# Substitutions in a minibinder against a Pseudomonas DUF4440 protein

The target is a DUF4440 domain-containing protein from Pseudomonas.

Target sequence: MTTAALNLALQARLDLLQTLWALGDAAGIVAELYTERTEITGAGNDALFQGPAALQALMTEMVEGSRGASIRIDRLRTLGECAAYTWVTWHVLPVQGEAFAMKSLFVWQLTEAGWRIVADMYAEGQINL

Starting binder sequence: MTIREKLEVLERRLPPDARRYVRRAKAAVDRNPGASEAELLRIVRRALRPIGPYPYLEFVRLR

Backbone model:
């Protein structure tokens, strides 16, 4: 698979995330974007969010605290044929207050069900291109 | 619920080591008694930024 084809495939996964977010479907996000072994952490957090219940609670916070978000891939790098990482910028529209950006490093793995995020390290701000 | 009351709830929900940022947010809100809601929300967002985006999202979803 070429890097261009992979970029399109991963963007399609993130487009699905944005759609499920707009629908308020936290459980759908967890089922479609993550695995049971996915780990999420970032700024201000000393531990990992792990497992379906913790990930669903985190995604519930995002979909209920915001009117929506968009996710832009800023950089894609492959790690062989079945893994990749992306630097991404989220633009979040909170239910109250001004829109803000956050950024993540996503590590992706090709599973039997397709590409899934297996690690997310998030922080404040955006990635300038 | 007022912004101040939401911050009291948030402080109780957060881990102990994050609570100082909520206390800083409360102090900043208290120092700005004439500020608009939009201004107070910016103050809160700024104060909570060091502990990431999720505490602010939890704060704004409170009703």
């Amino acid at each position: 698979m070429t890097t261009a084809a992979l970029n399109l495939a991963l963007q399609a996964r993130l487009d699905l995330l944005q759609t499920l977010w707009a629908l308020g479907d936290a459980a759908g996000i967890v089922a479609e974007l993550y695995t049971e072994r996915t780990e999420i952490t970032g700024a201000g957090n000393d531990a990992l969010f792990q497992g379906p219940a913790a990930l669903q609670a985190l995604m519930t916070e995002m979909v209920e605290g915001s009117r929506g978000a968009s996710i832009r891939i800023d950089r894609l790098r492959t790690l062989g044929e079945c893994a990749a990482y992306t630097w991404v910028t989220w633009h979040v529209l909170p239910v109250q207050g001004e829109a803000f950006a956050m950024k993540s490093l996503f590590v992706w793995q090709l599973t039997e069900a397709g590409w899934r995020i297996v690690a997310d390290m998030y922080a404040e701000g955006q990635i300038n291109l | 619920m007022t912004i101040r009351e939401k911050l009291e709830v948030l402080e109780r929900r957060l881990p102990p080591d994050a609570r100082r940022y909520v206390r800083r947010a409360k102090a900043a809100v208290d120092r700005n008694p004439g500020a608009s809601e939009a201004e107070l929300l910016r103050i809160v967002r700024r104060a909570l930024r060091p502990i990431g985006p999720y505490p602010y999202l939890e704060f704004v979803r409170l009703r």

All structures and binding outcomes described here are computed predictions, not measurements.

## Round 1: R61W

Problem: How does R61W, in the binder's helix 4, compare with the starting design?

Solution: It scores far below the start, which remains the working design. Binder R61 lies against target E64 and forms a salt bridge with it. With tryptophan there, the binder cannot be placed reliably on the target. A bulky, neutral ring is probably a poor replacement for a flexible, positive side chain beside this acidic residue.

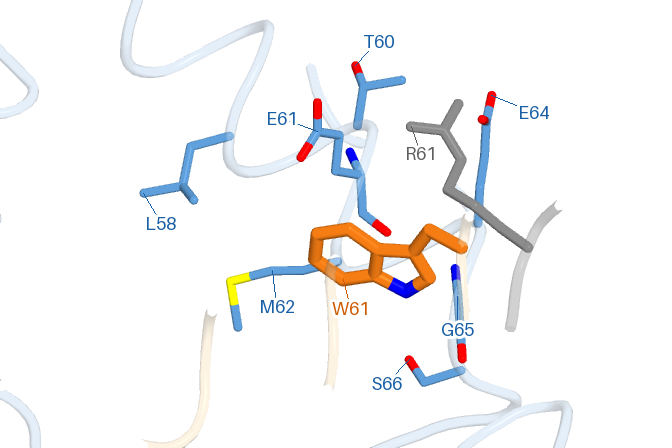
R61W near target E61, E64 and G65, with the old side chain gray, the new one orange and target residues blue. These views use one predicted model apiece and draw its polar contacts as dashes; some don't hold up in repeat predictions, and the text doesn't count them.

## Round 2: Y54W and L57K

Problem: What happens when helix 4 receives both Y54W and L57K?

Solution: Predicted affinity is far lower, and neither substitution is kept. Binder Y54 rests on target L58, M62 and Y122, while binder L57 meets target M62, G65 and F100. The variant has no dependable bound structure. Tryptophan may crowd this largely hydrophobic surface, or lysine may bring it an unwelcome charge; this round cannot separate the two.

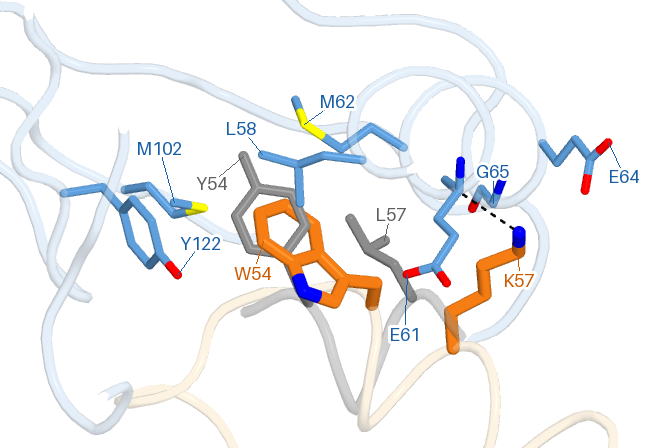
Y54W and L57K with target L58, M62, G65, M102 and Y122.

## Round 3: P55G

Problem: Does P55G, also in helix 4, change the prediction?

Solution: It comes out ahead, and G55 enters the working design. Neither proline nor glycine makes a lasting contact with the target, so contacts do not explain the gain. Removing proline's rigid ring might let the neighbouring binder residues settle more comfortably.

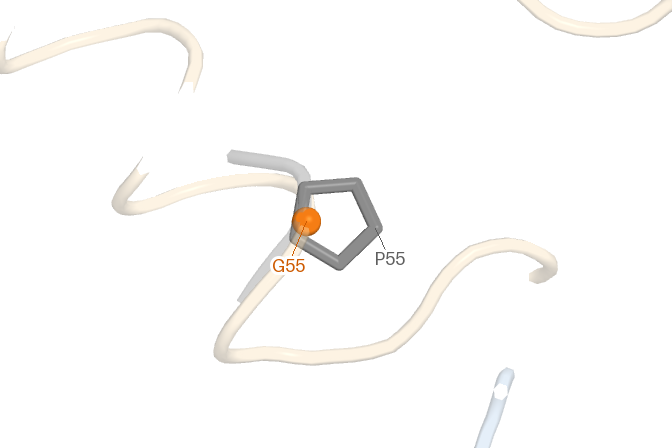
P55G, with no target residue close enough to be drawn.

## Round 4: L41M

Problem: How does the binder fare with L41M in helix 3?

Solution: Predicted affinity is higher, so M41 is carried forward. Like leucine, methionine lies against Q96 and G97 in a target loop. Elsewhere, binder E37 gains a hydrogen bond to target Q96, while binder Y56 leaves target P94 and binder V60 leaves target G65. The more flexible, unbranched side chain may allow a slightly different seating against the loop.

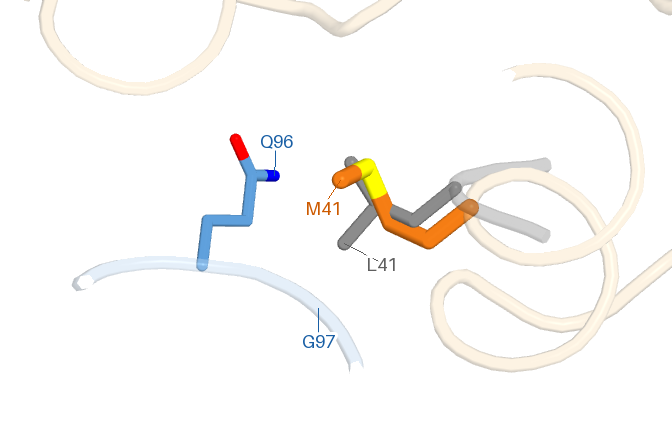
L41M beside target Q96 and G97.

## Round 5: I51W

Problem: What does I51W, at the end of helix 3, do to the design?

Solution: The variant scores far below the working design and is dropped. Tryptophan only grazes target A43 and G44, as isoleucine does, so its bulk adds no real packing. Binder E58 gains packing and a backbone hydrogen bond with target E61, and binder V60 returns to target G65, but binder E37 loses its hydrogen bond to target Q96. These shifts suggest a disturbed fit, without clearly explaining so large a loss.

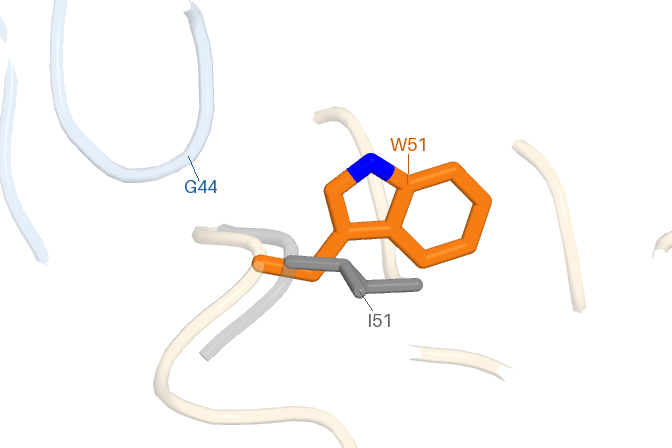
I51W beside target G44.

## Round 6: Y54D

Problem: How does Y54D in helix 4 affect predicted binding?

Solution: It falls far behind, and tyrosine stays. In the working design, the ring of binder Y54 covers target L58, M102 and Y122. With aspartate, no reliable complex emerges. A short, charged side chain probably cannot cover this nonpolar patch, and shedding its water to sit there would be costly.

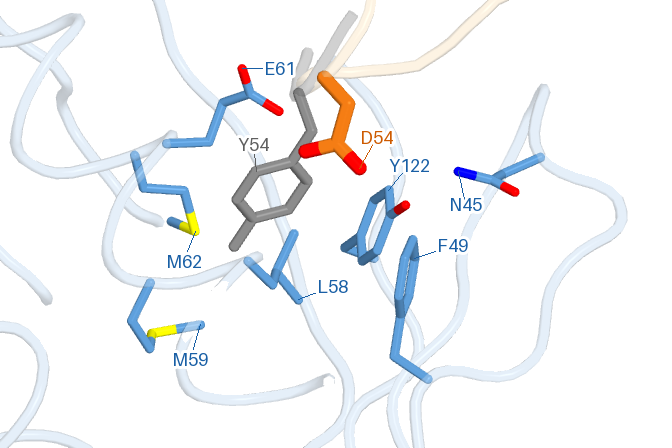
Y54D with target L58, M59, M62 and Y122.

## Round 7: G52E

Problem: What follows from G52E, in the loop between binder helices 3 and 4?

Solution: Predicted affinity is much lower, and the substitution is discarded. Binder G52 just brushes target A43, G44 and E124; with glutamate, the binder's placement becomes uncertain. There may be little room for a side chain here, and a negative one could also repel target E124. The turn itself may depend on glycine's backbone freedom.

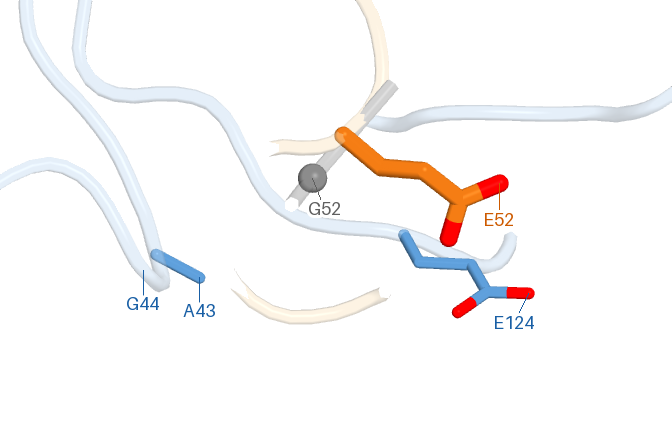
G52E near target A43, G44 and E124.

## Round 8: R45I

Problem: Where does R45I, in helix 3, stand against the working design?

Solution: It scores far below, so arginine is retained. Binder R45 lies on target F100 and forms a salt bridge with target E124, and the isoleucine variant yields no trustworthy binding arrangement. Arginine seems suited to both jobs, with a long side chain for packing and a charged tip for the acid. Isoleucine has neither its reach nor its charge.

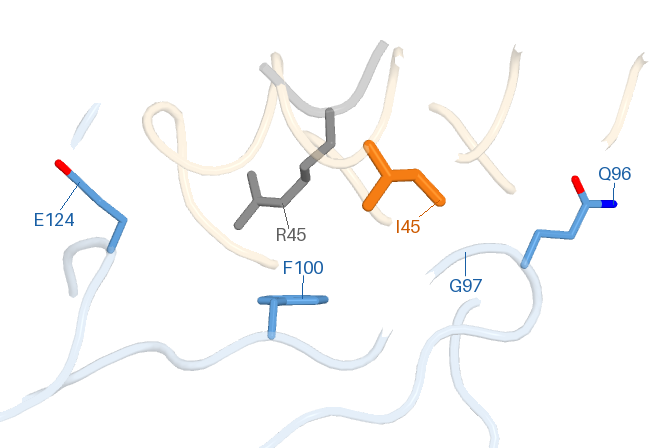
R45I with target Q96, G97, F100 and E124.

## Round 9: Y54F

Problem: What is the effect of Y54F in helix 4?

Solution: The two designs score about level, and the working design keeps Y54. Phenylalanine preserves the packing on target L58, M102 and Y122 and also touches target M62. Tyrosine's hydroxyl therefore appears dispensable. Read alongside Y54D, this suggests that the aromatic ring is what matters.

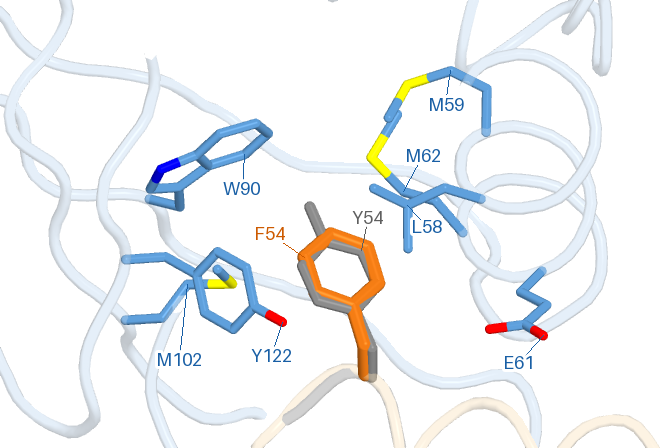
Y54F with target L58, M62, M102 and Y122.

## Round 10: Y56V

Problem: How does the prediction respond to Y56V in helix 4?

Solution: The variant comes out far behind and is set aside. Binder Y56 now rests against target F100, and with valine the bound position is no longer well defined. Valine is probably too short to replace this contact between aromatic side chains, and its branching near the backbone is not ideal in a helix.

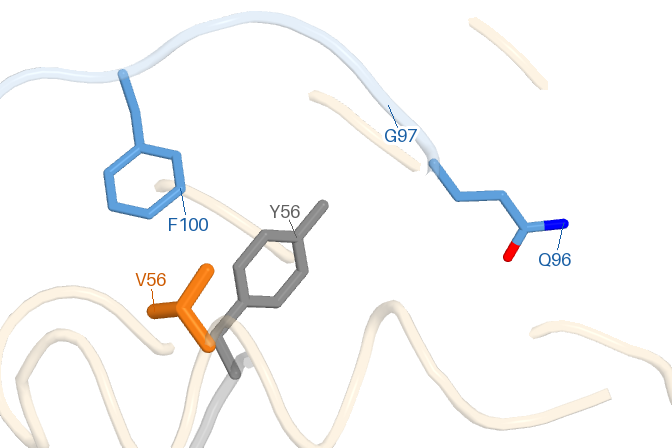
Y56V near target Q96, G97 and F100.

## Round 11: P50L and E58D

Problem: What comes of pairing P50L in helix 3 with E58D in helix 4?

Solution: Predicted affinity is far lower, and both are dropped. Binder position 50 only skims target G44 with either residue. Binder D58 packs against target E61 but, like the glutamate before it, puts one negative charge beside another. Added packing of binder L57 on target V92 and binder V60 on target G65 does not compensate. Closer contact between the acids or a reshaped end of helix 3 could be responsible.

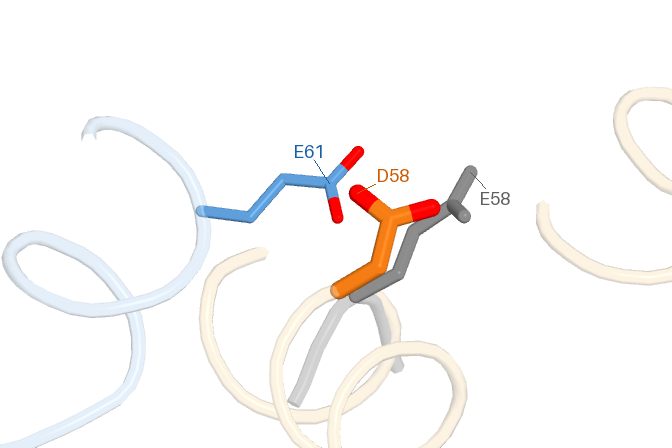
E58D beside target E61.

## Round 12: R42E

Problem: How does the charge reversal R42E in helix 3 fare?

Solution: It scores far below the working design, which keeps R42. The arginine packs against target E98 and forms a salt bridge with it, whereas glutamate holds no stable contact with the target. Binder R45 and P53 also lose their packing on target F100. Turning attraction into repulsion seems to loosen the neighbouring interface as well.

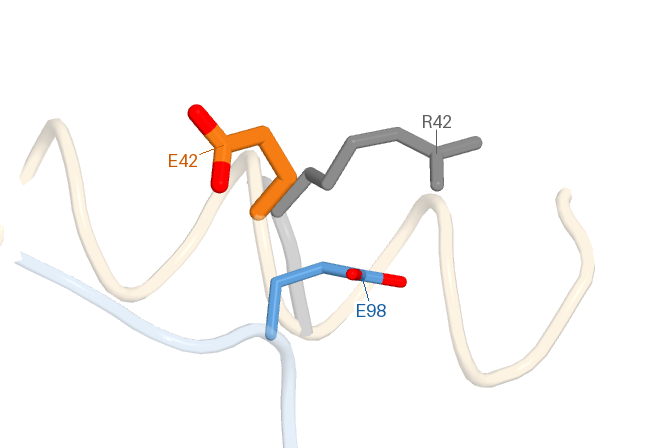
R42E near target E98.

## Round 13: R45Q and G52A

Problem: What happens with R45Q in helix 3 and G52A in the following loop?

Solution: The pair comes out far behind in the prediction, and neither is kept. Binder Q45 gives up target F100 and the salt bridge to E124, instead touching G97 and E98 and hydrogen-bonding to the E98 backbone. Binder A52 now meets target F100.

The binder seems to shift: its P15 reaches target D46, and its A18 and I51 reach target G44. Meanwhile, binder K6 and E37 lose their hydrogen bonds to target Q96, and binder M41 leaves target G97. Either substitution could be the cause, since separate changes at both positions also score poorly.

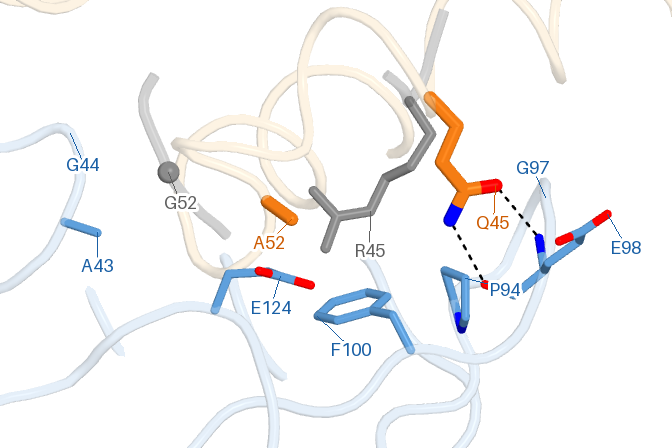
R45Q and G52A with target G97, E98, F100 and E124.

## Round 14: L10F and E58L

Problem: How do L10F in helix 1 and E58L in helix 4 perform together?

Solution: They score above the working design, and both are carried forward. Binder position 10 has no persistent target contact before or after. Binder L58 replaces an acid that sits close to target E61, and packs on target E61 and M62. Binder R49 gains a salt bridge with target E124, and binder L57 gains packing on target M62 and V92.

Trading repulsion for nonpolar contact is a plausible explanation, consistent with the poor showing of the variant containing D58. However, F10 could contribute through the binder's own fold, so neither substitution can take sole credit.

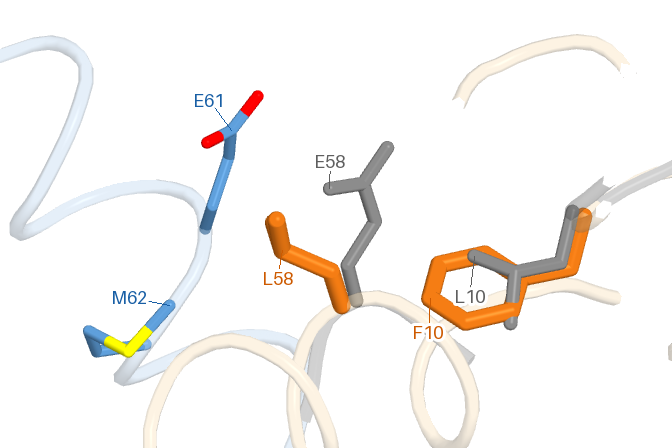
E58L and L10F, with target E61 and M62.

## Round 15: P53T

Problem: What does P53T, at the start of helix 4, change?

Solution: Predicted affinity is lower, so proline stays. Binder P53 nestles against F100, M102, Y122 and E124 on the target's strands. Threonine keeps these contacts except for Y122, and binder L57 loses touch with target P94. Proline's compact, nonpolar ring probably fits this surface better and may help start the helix.

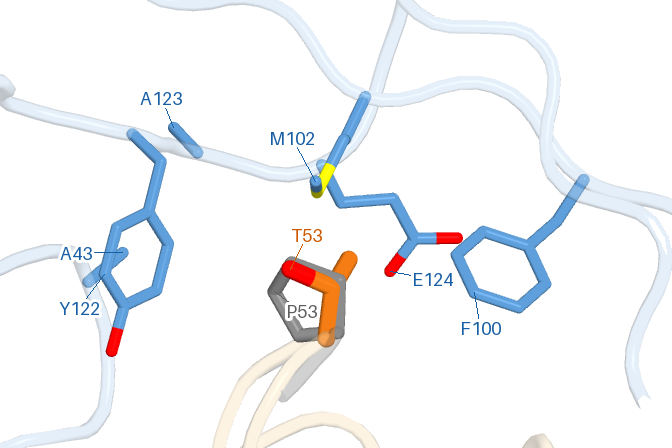
P53T with target F100, M102, Y122 and E124.

## Round 16: L14A

Problem: How does L14A, in the loop after binder helix 1, compare?

Solution: Predicted affinity is essentially unchanged, and L14 is retained. Neither side chain engages the target consistently. Binder L57 loses its packing on target P94 here too, which suggests that this loss alone does not explain the previous round.

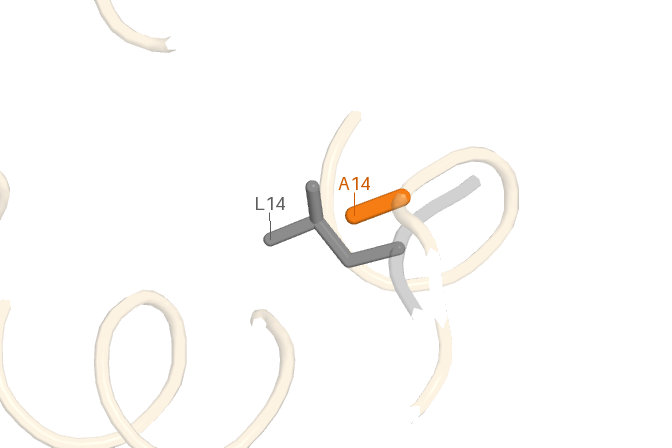
L14A, with no target residue near enough to be drawn.

## Round 17: A18V and R61G

Problem: What results from A18V in helix 2 together with R61G in helix 4?

Solution: The variant comes out behind and is not kept. Binder position 18 makes no regular target contact in either form. Binder R61 packs on target E61 and E64 and forms a salt bridge with E64, whereas glycine merely brushes target E64, G65 and V95. Binder L57 and L58 both lose target M62. Losing arginine is the likelier cause, in keeping with R61W, though an effect of V18 cannot be excluded.

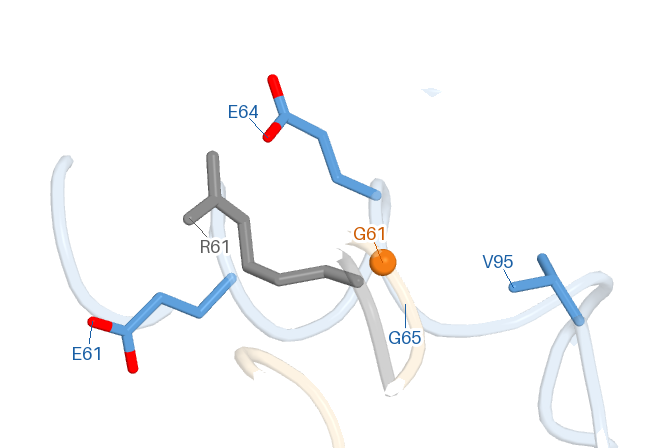
R61G near target E61, E64, G65 and V95.

## Round 18: D17S and I43E

Problem: How does the binder fare with D17S in helix 2 and I43E in helix 3?

Solution: It scores about even with the working design, and neither substitution is adopted. Neither position holds a lasting target contact before or after, which may be why the changes in charge matter so little.

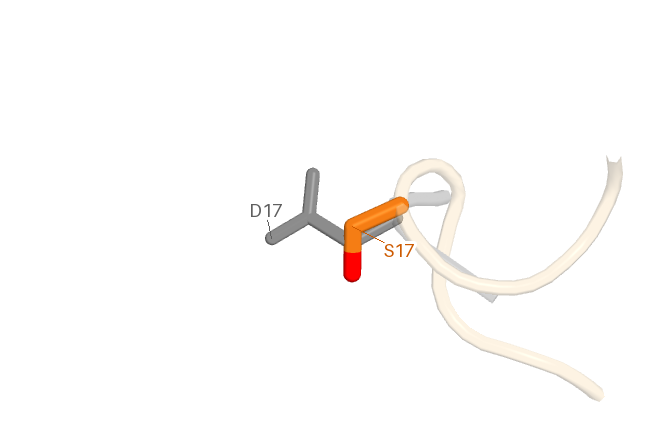
D17S, with no target residue within drawing range.

## The final design

The best design is the one from round 14, carrying L10F, L41M, P55G and E58L. It scores far above the start, and its interface is predicted with confidence.

Final binder sequence: MTIREKLEVFERRLPPDARRYVRRAKAAVDRNPGASEAELMRIVRRALRPIGPYGYLLFVRLR

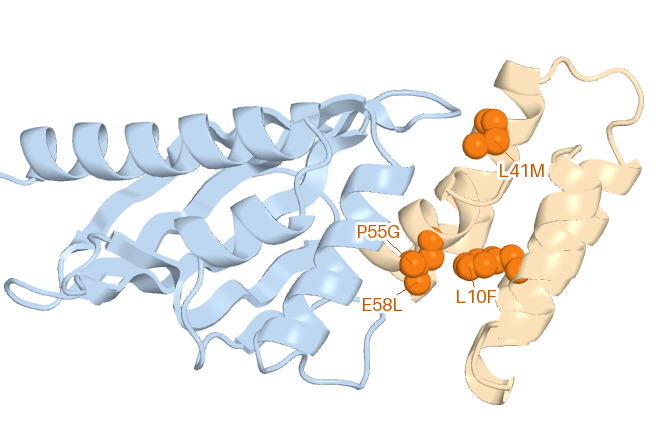
The whole final complex, with the target pale blue, the binder pale orange and side chains that differ from the start as orange spheres.

## What this target wants from a binder

The predictions favor a nonpolar face on binder helix 4. Proline at 53 fits against target F100, M102 and Y122, and either tyrosine or phenylalanine at 54 covers target L58, M62, M102 and Y122. Binder Y56 and L57 meet target F100, with L57 also reaching target M62 and V92. Leucine at binder 58, tested only together with F10, appears preferable to an acid beside target E61.

Around this core, the predictions favor positive side chains facing the target's acids: binder R42 with target E98, binder R45 and R49 with target E124, and binder R61 with target E64. The target's Q96 loop takes hydrogen bonds from binder K6 and E37 and packing from binder V60 and M41, where methionine scores above leucine. Glycine is favored at binder 52, and over proline at 55.

The predictions argue against removing the arginines at binder 42, 45 and 61, placing acids at 42, 52 or 54, trading the ring at 56 for valine, or putting tryptophan at 51. They also disfavor W54 combined with K57. The substitutions tried at binder 14, 17 and 43, which lack lasting target contacts, make little predicted difference.